Interviewer: The target is an HPt domain-containing protein from Pirellulaceae: MSLLNQSQRAQFSDALTRVGGDEEILIALAEMAAEDAPPMLDQLQGQVQAEQWGAVAQTAHALKGLLSAFETGPPVEELQPLIDAARSSQGEAAHAVFGDLRPSLQSLVGQVRRLTESTESPSVDRLRKL

The starting binder is: SDEAREFFEESAEILKGLVEYFRRVSRAFRAGDDEEFEALAEGLDEAIGLIRFLAEHAPPIADPDVFDYLEDRLRRFMEEYRRR

The predicted pose of the binder on its target:
Amino acid sequence: MSLLNQSQRAQFSDALTRVGGDEEILIALAEMAAEDAPPMLDQLQGQVQAEQWGAVAQTAHALKGLLSAFETGPPVEELQPLIDAARSSQGEAAHAVFGDLRPSLQSLVGQVRRLTESTESPSVDRLRKL
Amino acid sequence: SDEAREFFEESAEILKGLVEYFRRVSRAFRAGDDEEFEALAEGLDEAIGLIRFLAEHAPPIADPDVFDYLEDRLRRFMEEYRRR
């Protein structure tokens, strides 16, 4: 029985394949990401604004790791150019990359959060479906 | 290849166990169930070992950075527990 709707299964089909098709694993990862990714993205924004490039590289690396559970291509893979620019203290490049990337990251985080909403029914309902 | 698919499935099973472990740790922490949390904490070294095993040996079940994140998140649960 599927816990995800058809659009979600299509969007996250590669992520599902990577966890052996187990939607419960993907949803559990989404619960962790829904808690952590929004504050990490806010932190990253503040670090870019403050031009704290060492911190930018660290936060972007952590965010890339977290979101890679759901998406290994764009926009997640584009965190690597941000990491690289930050490690080289290339401020203009880092600002440009993050500015282009932020809306897509916010959209992905929202879609990941929606994975948790498809299973907000009480766990009793989930047990009855086993 | 079939061999690669079978290895992904075995690795996904290990990841499933780790995710279930994380869920239990998180639930016990939020519920203030100190007895359950401490019982789960006895398995911390084994859980870390499995995370590191997947990071080293699994083909791209996930980007290796995912496993670094998982280890850090688990350690943060333990650290936060000791502080409350």

Designer: All structures and outcomes here are computed predictions, untested by experiment.

Interviewer: What does p.Arg73Asp do in the binder's third helix?

Designer: Predicted binding is weaker. Binder Arg73 forms a salt bridge with target Asp36, whereas the variant has no reliable pose. Facing one carboxylate with another probably replaces attraction with repulsion.

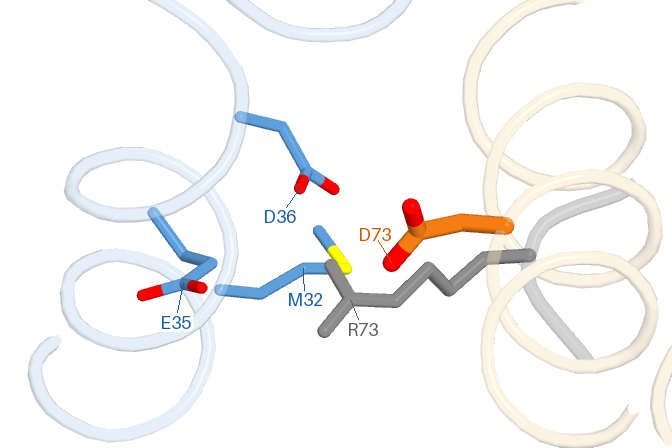
Binder p.Arg73Asp is shown near target Met32, Glu35 and Asp36, with the old side chain gray, the new one orange and target residues blue. In every panel, a dashed line is a polar contact in that particular model; some don't hold up in repeat predictions, and the text doesn't count them.

Interviewer: And p.Arg73Tyr at the same position?

Designer: It scores below the starting design, and its placement is uncertain. Tyrosine can donate a hydrogen bond but lacks the positive charge that seems to suit target Asp36.

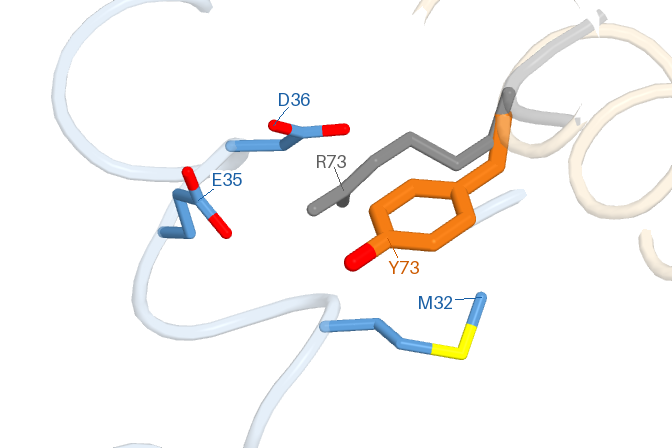
Binder p.Arg73Tyr appears beside target Met32, Glu35 and Asp36.

Interviewer: What about p.Tyr69Asp, one turn earlier?

Designer: It is predicted to destabilize the complex greatly. Binder Tyr69 hydrogen-bonds to target Asp36 and rests against Leu66. Aspartate gives no dependable pose, plausibly because it removes the ring and brings like charges together.

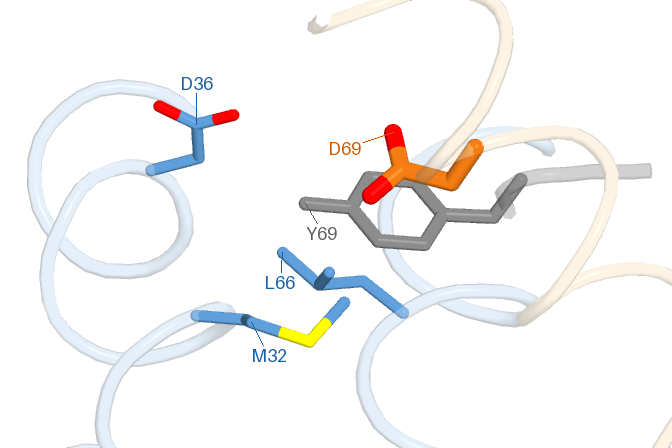
Binder p.Tyr69Asp is drawn with target Met32, Asp36 and Leu66.

Interviewer: How does p.Lys16Trp, in the first helix, fare with p.Arg73Val?

Designer: Predicted binding is much weaker, with no clear docking arrangement. The pair removes the charges that bridge to target Asp22 and Asp36, respectively; either loss could matter.

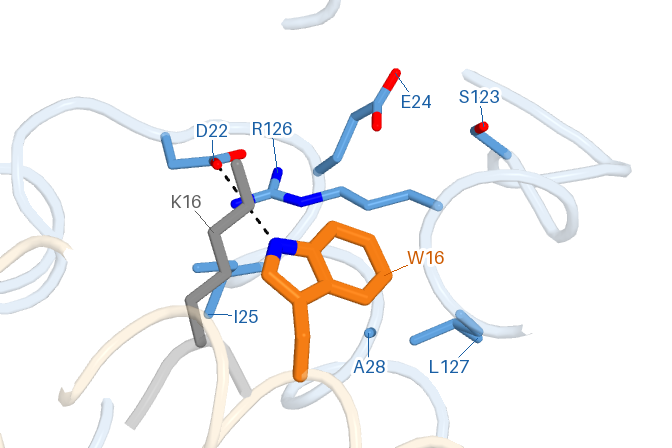
Binder p.Lys16Trp appears near target Asp22, Glu24 and Ile25.

Interviewer: What happens with p.Phe22Tyr in the first helix?

Designer: The modelled interface improves greatly, making this the incumbent, the design that further substitutions build on. The ring still lies against target Met32 and now also meets Asp36, adding a hydrogen bond. The new hydroxyl probably explains the gain, though nearby contacts also rearrange.

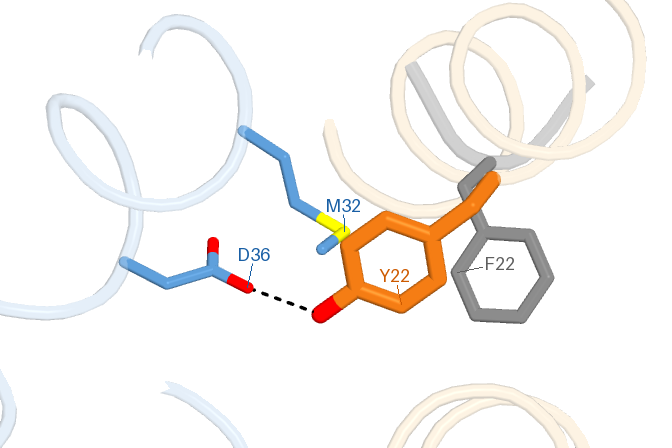
Binder p.Phe22Tyr is shown with target Met32 and Asp36, the old binder overlaid on the new pose.

Interviewer: And p.Tyr22Arg with the loop substitution p.Asp63His?

Designer: That step scores below the incumbent. Binder Arg22 keeps target Met32 and forms salt bridges with Glu35 and Asp36, while binder His63 adds target Thr72. However, binder Arg23 loses packing and Arg27 loses its bridge to target Glu35, perhaps offsetting those gains.

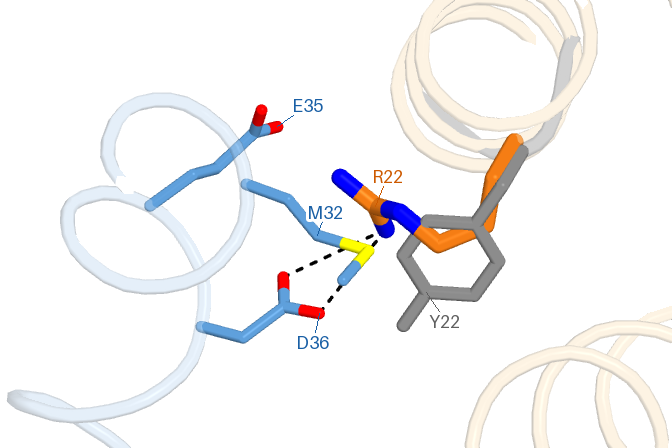
Binder p.Tyr22Arg appears with target Met32, Glu35 and Asp36.

Interviewer: What of p.Pro60Tyr, in the loop, with p.Tyr69Val?

Designer: The pair is computed to be highly unfavorable, and its pose is unreliable. Binder Pro60 only grazes the target, whereas Tyr69 covers target Met32, Met40, Ala62, Gly65 and Leu66. Valine is probably too short to fill that patch, though losing proline may also unsettle the loop.

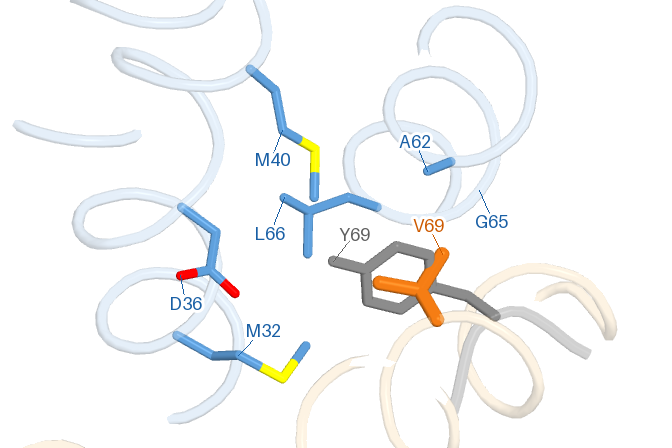
Binder p.Tyr69Val is drawn near target Met32, Asp36, Met40 and Leu66.

Interviewer: How about p.Val19Phe and p.Arg27Ala, both in the first helix?

Designer: The modelled interface deteriorates sharply. Binder Phe19 extends valine's contact with target Met32 to Ala28 and Leu29, but binder positions 23 and 27 both lose salt bridges to target Glu35. Ring bulk, lost charge or both may be responsible.

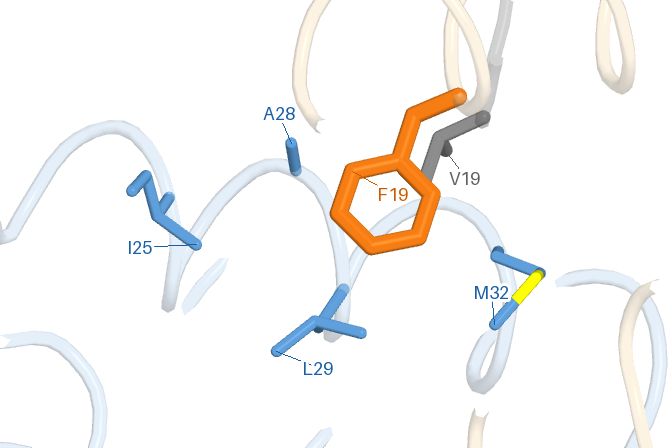
Binder p.Val19Phe appears beside target Ile25, Ala28, Leu29 and Met32.

Interviewer: What does p.Lys16Arg do alongside p.Tyr22Arg?

Designer: Together they score far below the incumbent. Binder Arg16 keeps the bridge to target Asp22 but loses Glu24 and Ile25. Binder Arg22 again pairs with target Glu35 and Asp36, while binder Val19 and Arg23 leave target Met32. Extra salt bridges apparently cannot replace that packing.

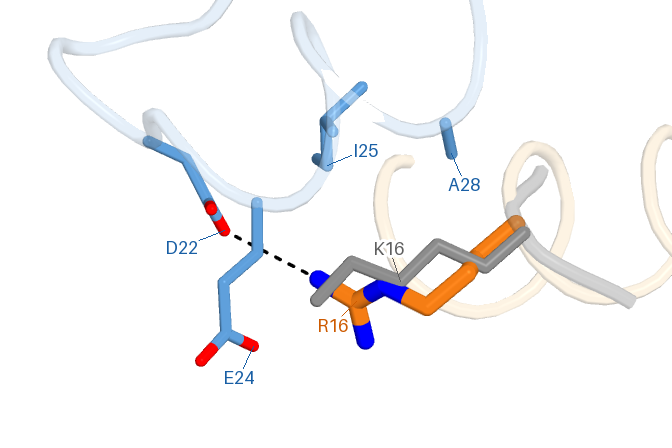
Binder p.Lys16Arg is shown with target Asp22, Glu24 and Ile25.

Interviewer: And p.Ala12Phe in the first helix with p.Leu70Val in the third?

Designer: Predicted binding is far weaker. Binder Phe12 keeps target Ile25 and adds target Val19 and Gly20, but binder Phe8 loses its contact with that valine, perhaps through crowding. Binder Val70 still touches target Met32, though valine is shorter than leucine and less suited to helices.

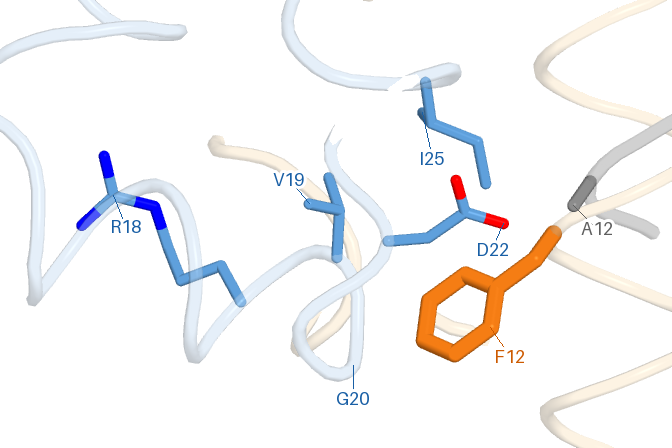
Binder p.Ala12Phe appears near target Val19, Gly20 and Ile25.

Interviewer: What follows from p.Pro60Val with p.Leu70Pro?

Designer: They are predicted to destabilize the complex severely. Binder position 60 remains peripheral and Pro70 still meets target Met32, but the binder shifts. Proline lacks a backbone hydrogen-bond donor and may distort the third helix.

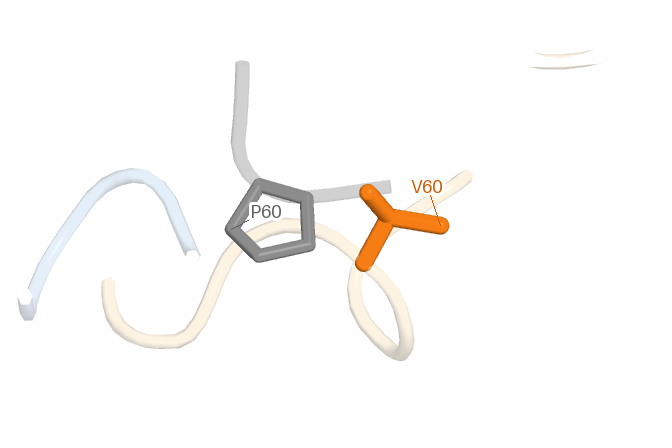
Binder p.Pro60Val is shown with the old binder superimposed on the new pose.

Interviewer: What about p.Leu44Ala in the second helix?

Designer: Predicted binding is essentially unchanged, and the incumbent stays. Neither side chain makes lasting contact with the target.

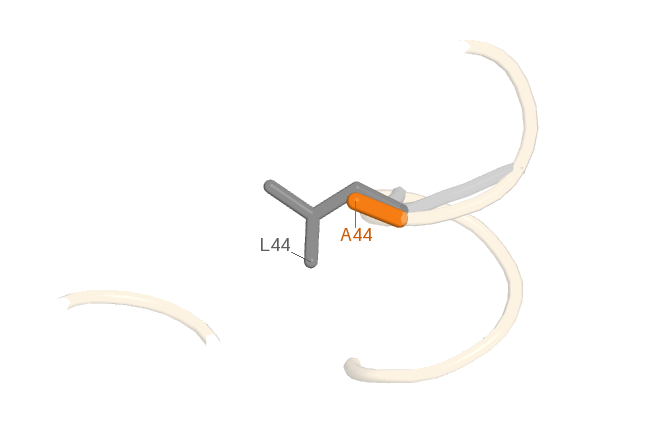
Binder p.Leu44Ala is drawn with the old binder overlaid on the new pose.

Interviewer: And p.Leu70Arg by itself?

Designer: It is computed to be very unfavorable. Binder Leu70 nestles against target Met32, while the arginine variant finds no trustworthy pose. A charged group probably fits poorly against this nonpolar surface.

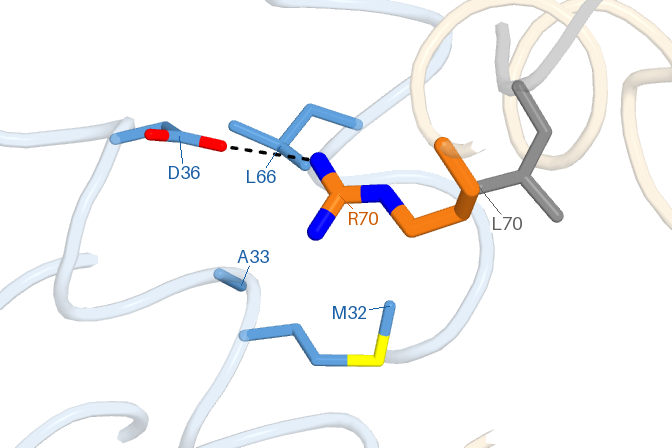
Binder p.Leu70Arg appears with target Met32, Ala33, Asp36 and Leu66.

Interviewer: How do p.Tyr69Phe and p.Arg73Lys fare together?

Designer: The modelled interface deteriorates. Binder Phe69 preserves the ring's packing but loses the hydrogen bond to target Asp36, which binder Lys73, like the incumbent's arginine, only brushes. The missing hydroxyl is the likelier cause, although this step does not isolate it.

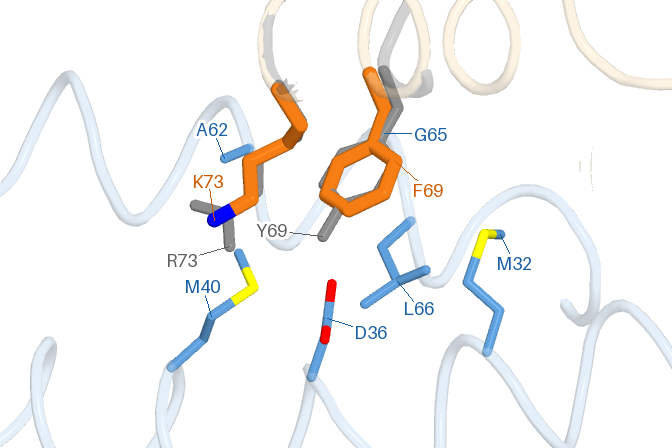
Binder p.Tyr69Phe and p.Arg73Lys are shown near target Met32, Asp36 and Leu66.

Interviewer: What happens with p.Lys16Leu and p.Val19Ile?

Designer: Predicted binding is stronger, and both enter the incumbent. Binder Leu16 gives up salt bridges to target Asp22 and Glu24 but still leans on Glu24 and Ile25. Binder Ile19 meets target Ala28 and Leu29 in place of Met32, and binder Asp63 gains hydrogen bonds to target Ser68 and the Ala69 backbone. A closer nonpolar fit may explain the pair's advantage.

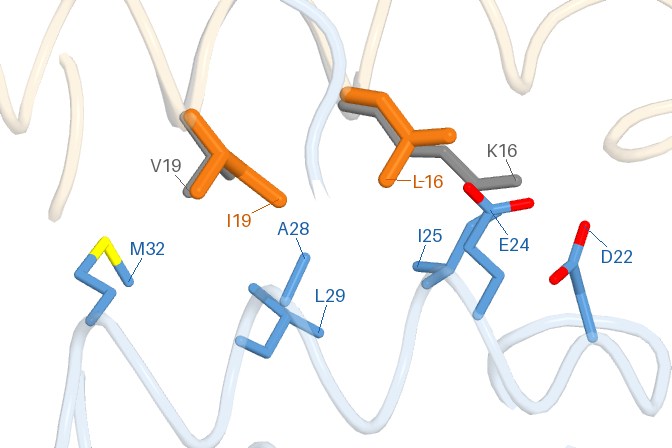
Binder p.Lys16Leu and p.Val19Ile appear beside target Glu24, Ile25, Ala28 and Leu29.

Interviewer: And p.Val66Gln with p.Tyr69Met in the third helix?

Designer: That step scores far below the incumbent. Binder Gln66 keeps target Ala69 and adds a hydrogen bond to Ser68. Binder Met69 retains only target Gly65 and Leu66, losing the Asp36 hydrogen bond and wider packing, which again suggests that tyrosine matters here.

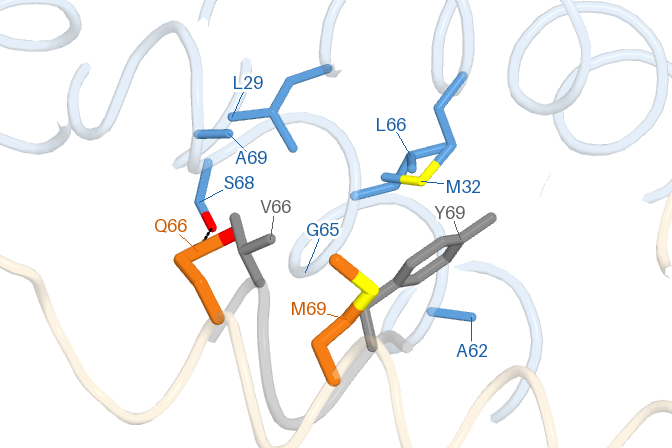
Binder p.Val66Gln and p.Tyr69Met are drawn with target Gly65, Leu66, Ser68 and Ala69.

Interviewer: What do p.Gly17Trp and p.Glu20Tyr do in the first helix?

Designer: They score about level with the incumbent and are not kept. Neither original residue steadily engages the target. Binder Trp17 now touches target Leu130, and binder Tyr20 meets target Ala28, Pro122 and Leu127 and hydrogen-bonds to Glu31. Packing lost at target Glu24 and Ile25 may cancel these additions.

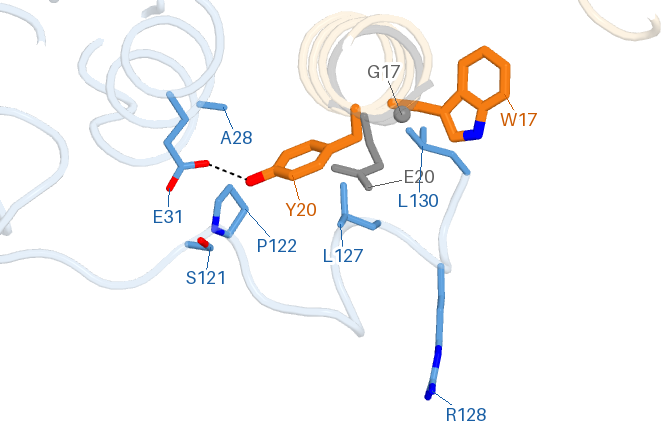
Binder p.Gly17Trp and p.Glu20Tyr appear near target Glu31, Pro122, Leu127 and Leu130.

Interviewer: How about p.Ala12Leu with p.Asp63Pro?

Designer: The pair is predicted to stabilize the complex and is kept. Binder Leu12 retains target Ile25 and reaches target Val19. Binder Pro63 gives up aspartate's hydrogen bonds but rests against target Arg18 and Ser68, and binder Asp65 gains a bridge to target Lys64. Added nonpolar contact and a stiffer loop could both contribute.

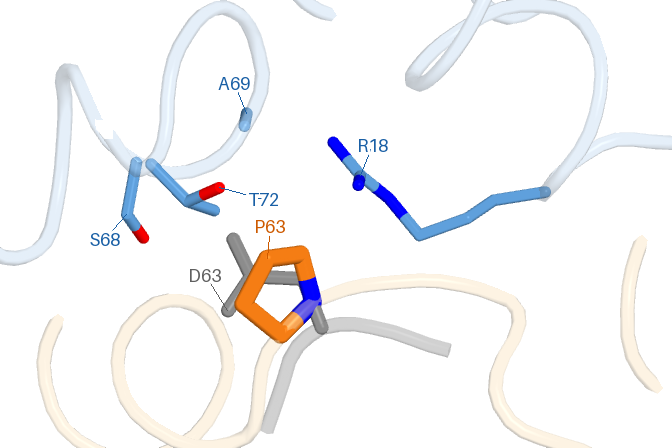
Binder p.Asp63Pro is shown with target Arg18, Ser68, Ala69 and Thr72.

Interviewer: Which design ranks highest overall?

Designer: The one carrying p.Ala12Leu, p.Lys16Leu, p.Val19Ile, p.Phe22Tyr and p.Asp63Pro, which scores far above the start and has a confidently modelled interface: SDEAREFFEESLEILLGLIEYYRRVSRAFRAGDDEEFEALAEGLDEAIGLIRFLAEHAPPIAPPDVFDYLEDRLRRFMEEYRRR

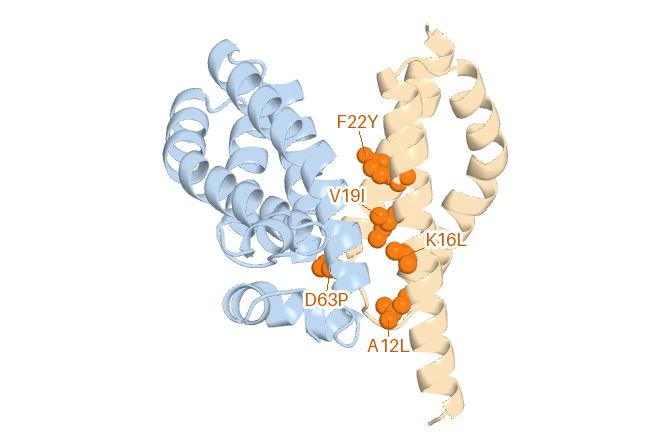
The final complex shows the target in pale blue and the binder in pale orange, with side chains that differ from the start as orange spheres.

Interviewer: What does this target want from a binder?

Designer: The predictions favor nonpolar packing around target Met32 and polar partners for target Asp36. Binder Tyr22 and Tyr69 each supply a ring for packing and a hydroxyl for that aspartate, supported by nonpolar Leu70 and positive Arg73. Binder Arg23, Arg27 and Arg30 complement the acidic patch around target Glu35.

They also favor medium-sized aliphatic side chains at binder positions 12, 16 and 19, and proline at 63, although that evidence comes from paired substitutions. They argue against replacing either tyrosine, putting charge at binder position 70 or removing it at 73. Phenylalanine at 12 or 19 and proline at 70 are suspect too, each appearing only in an unfavorable pair.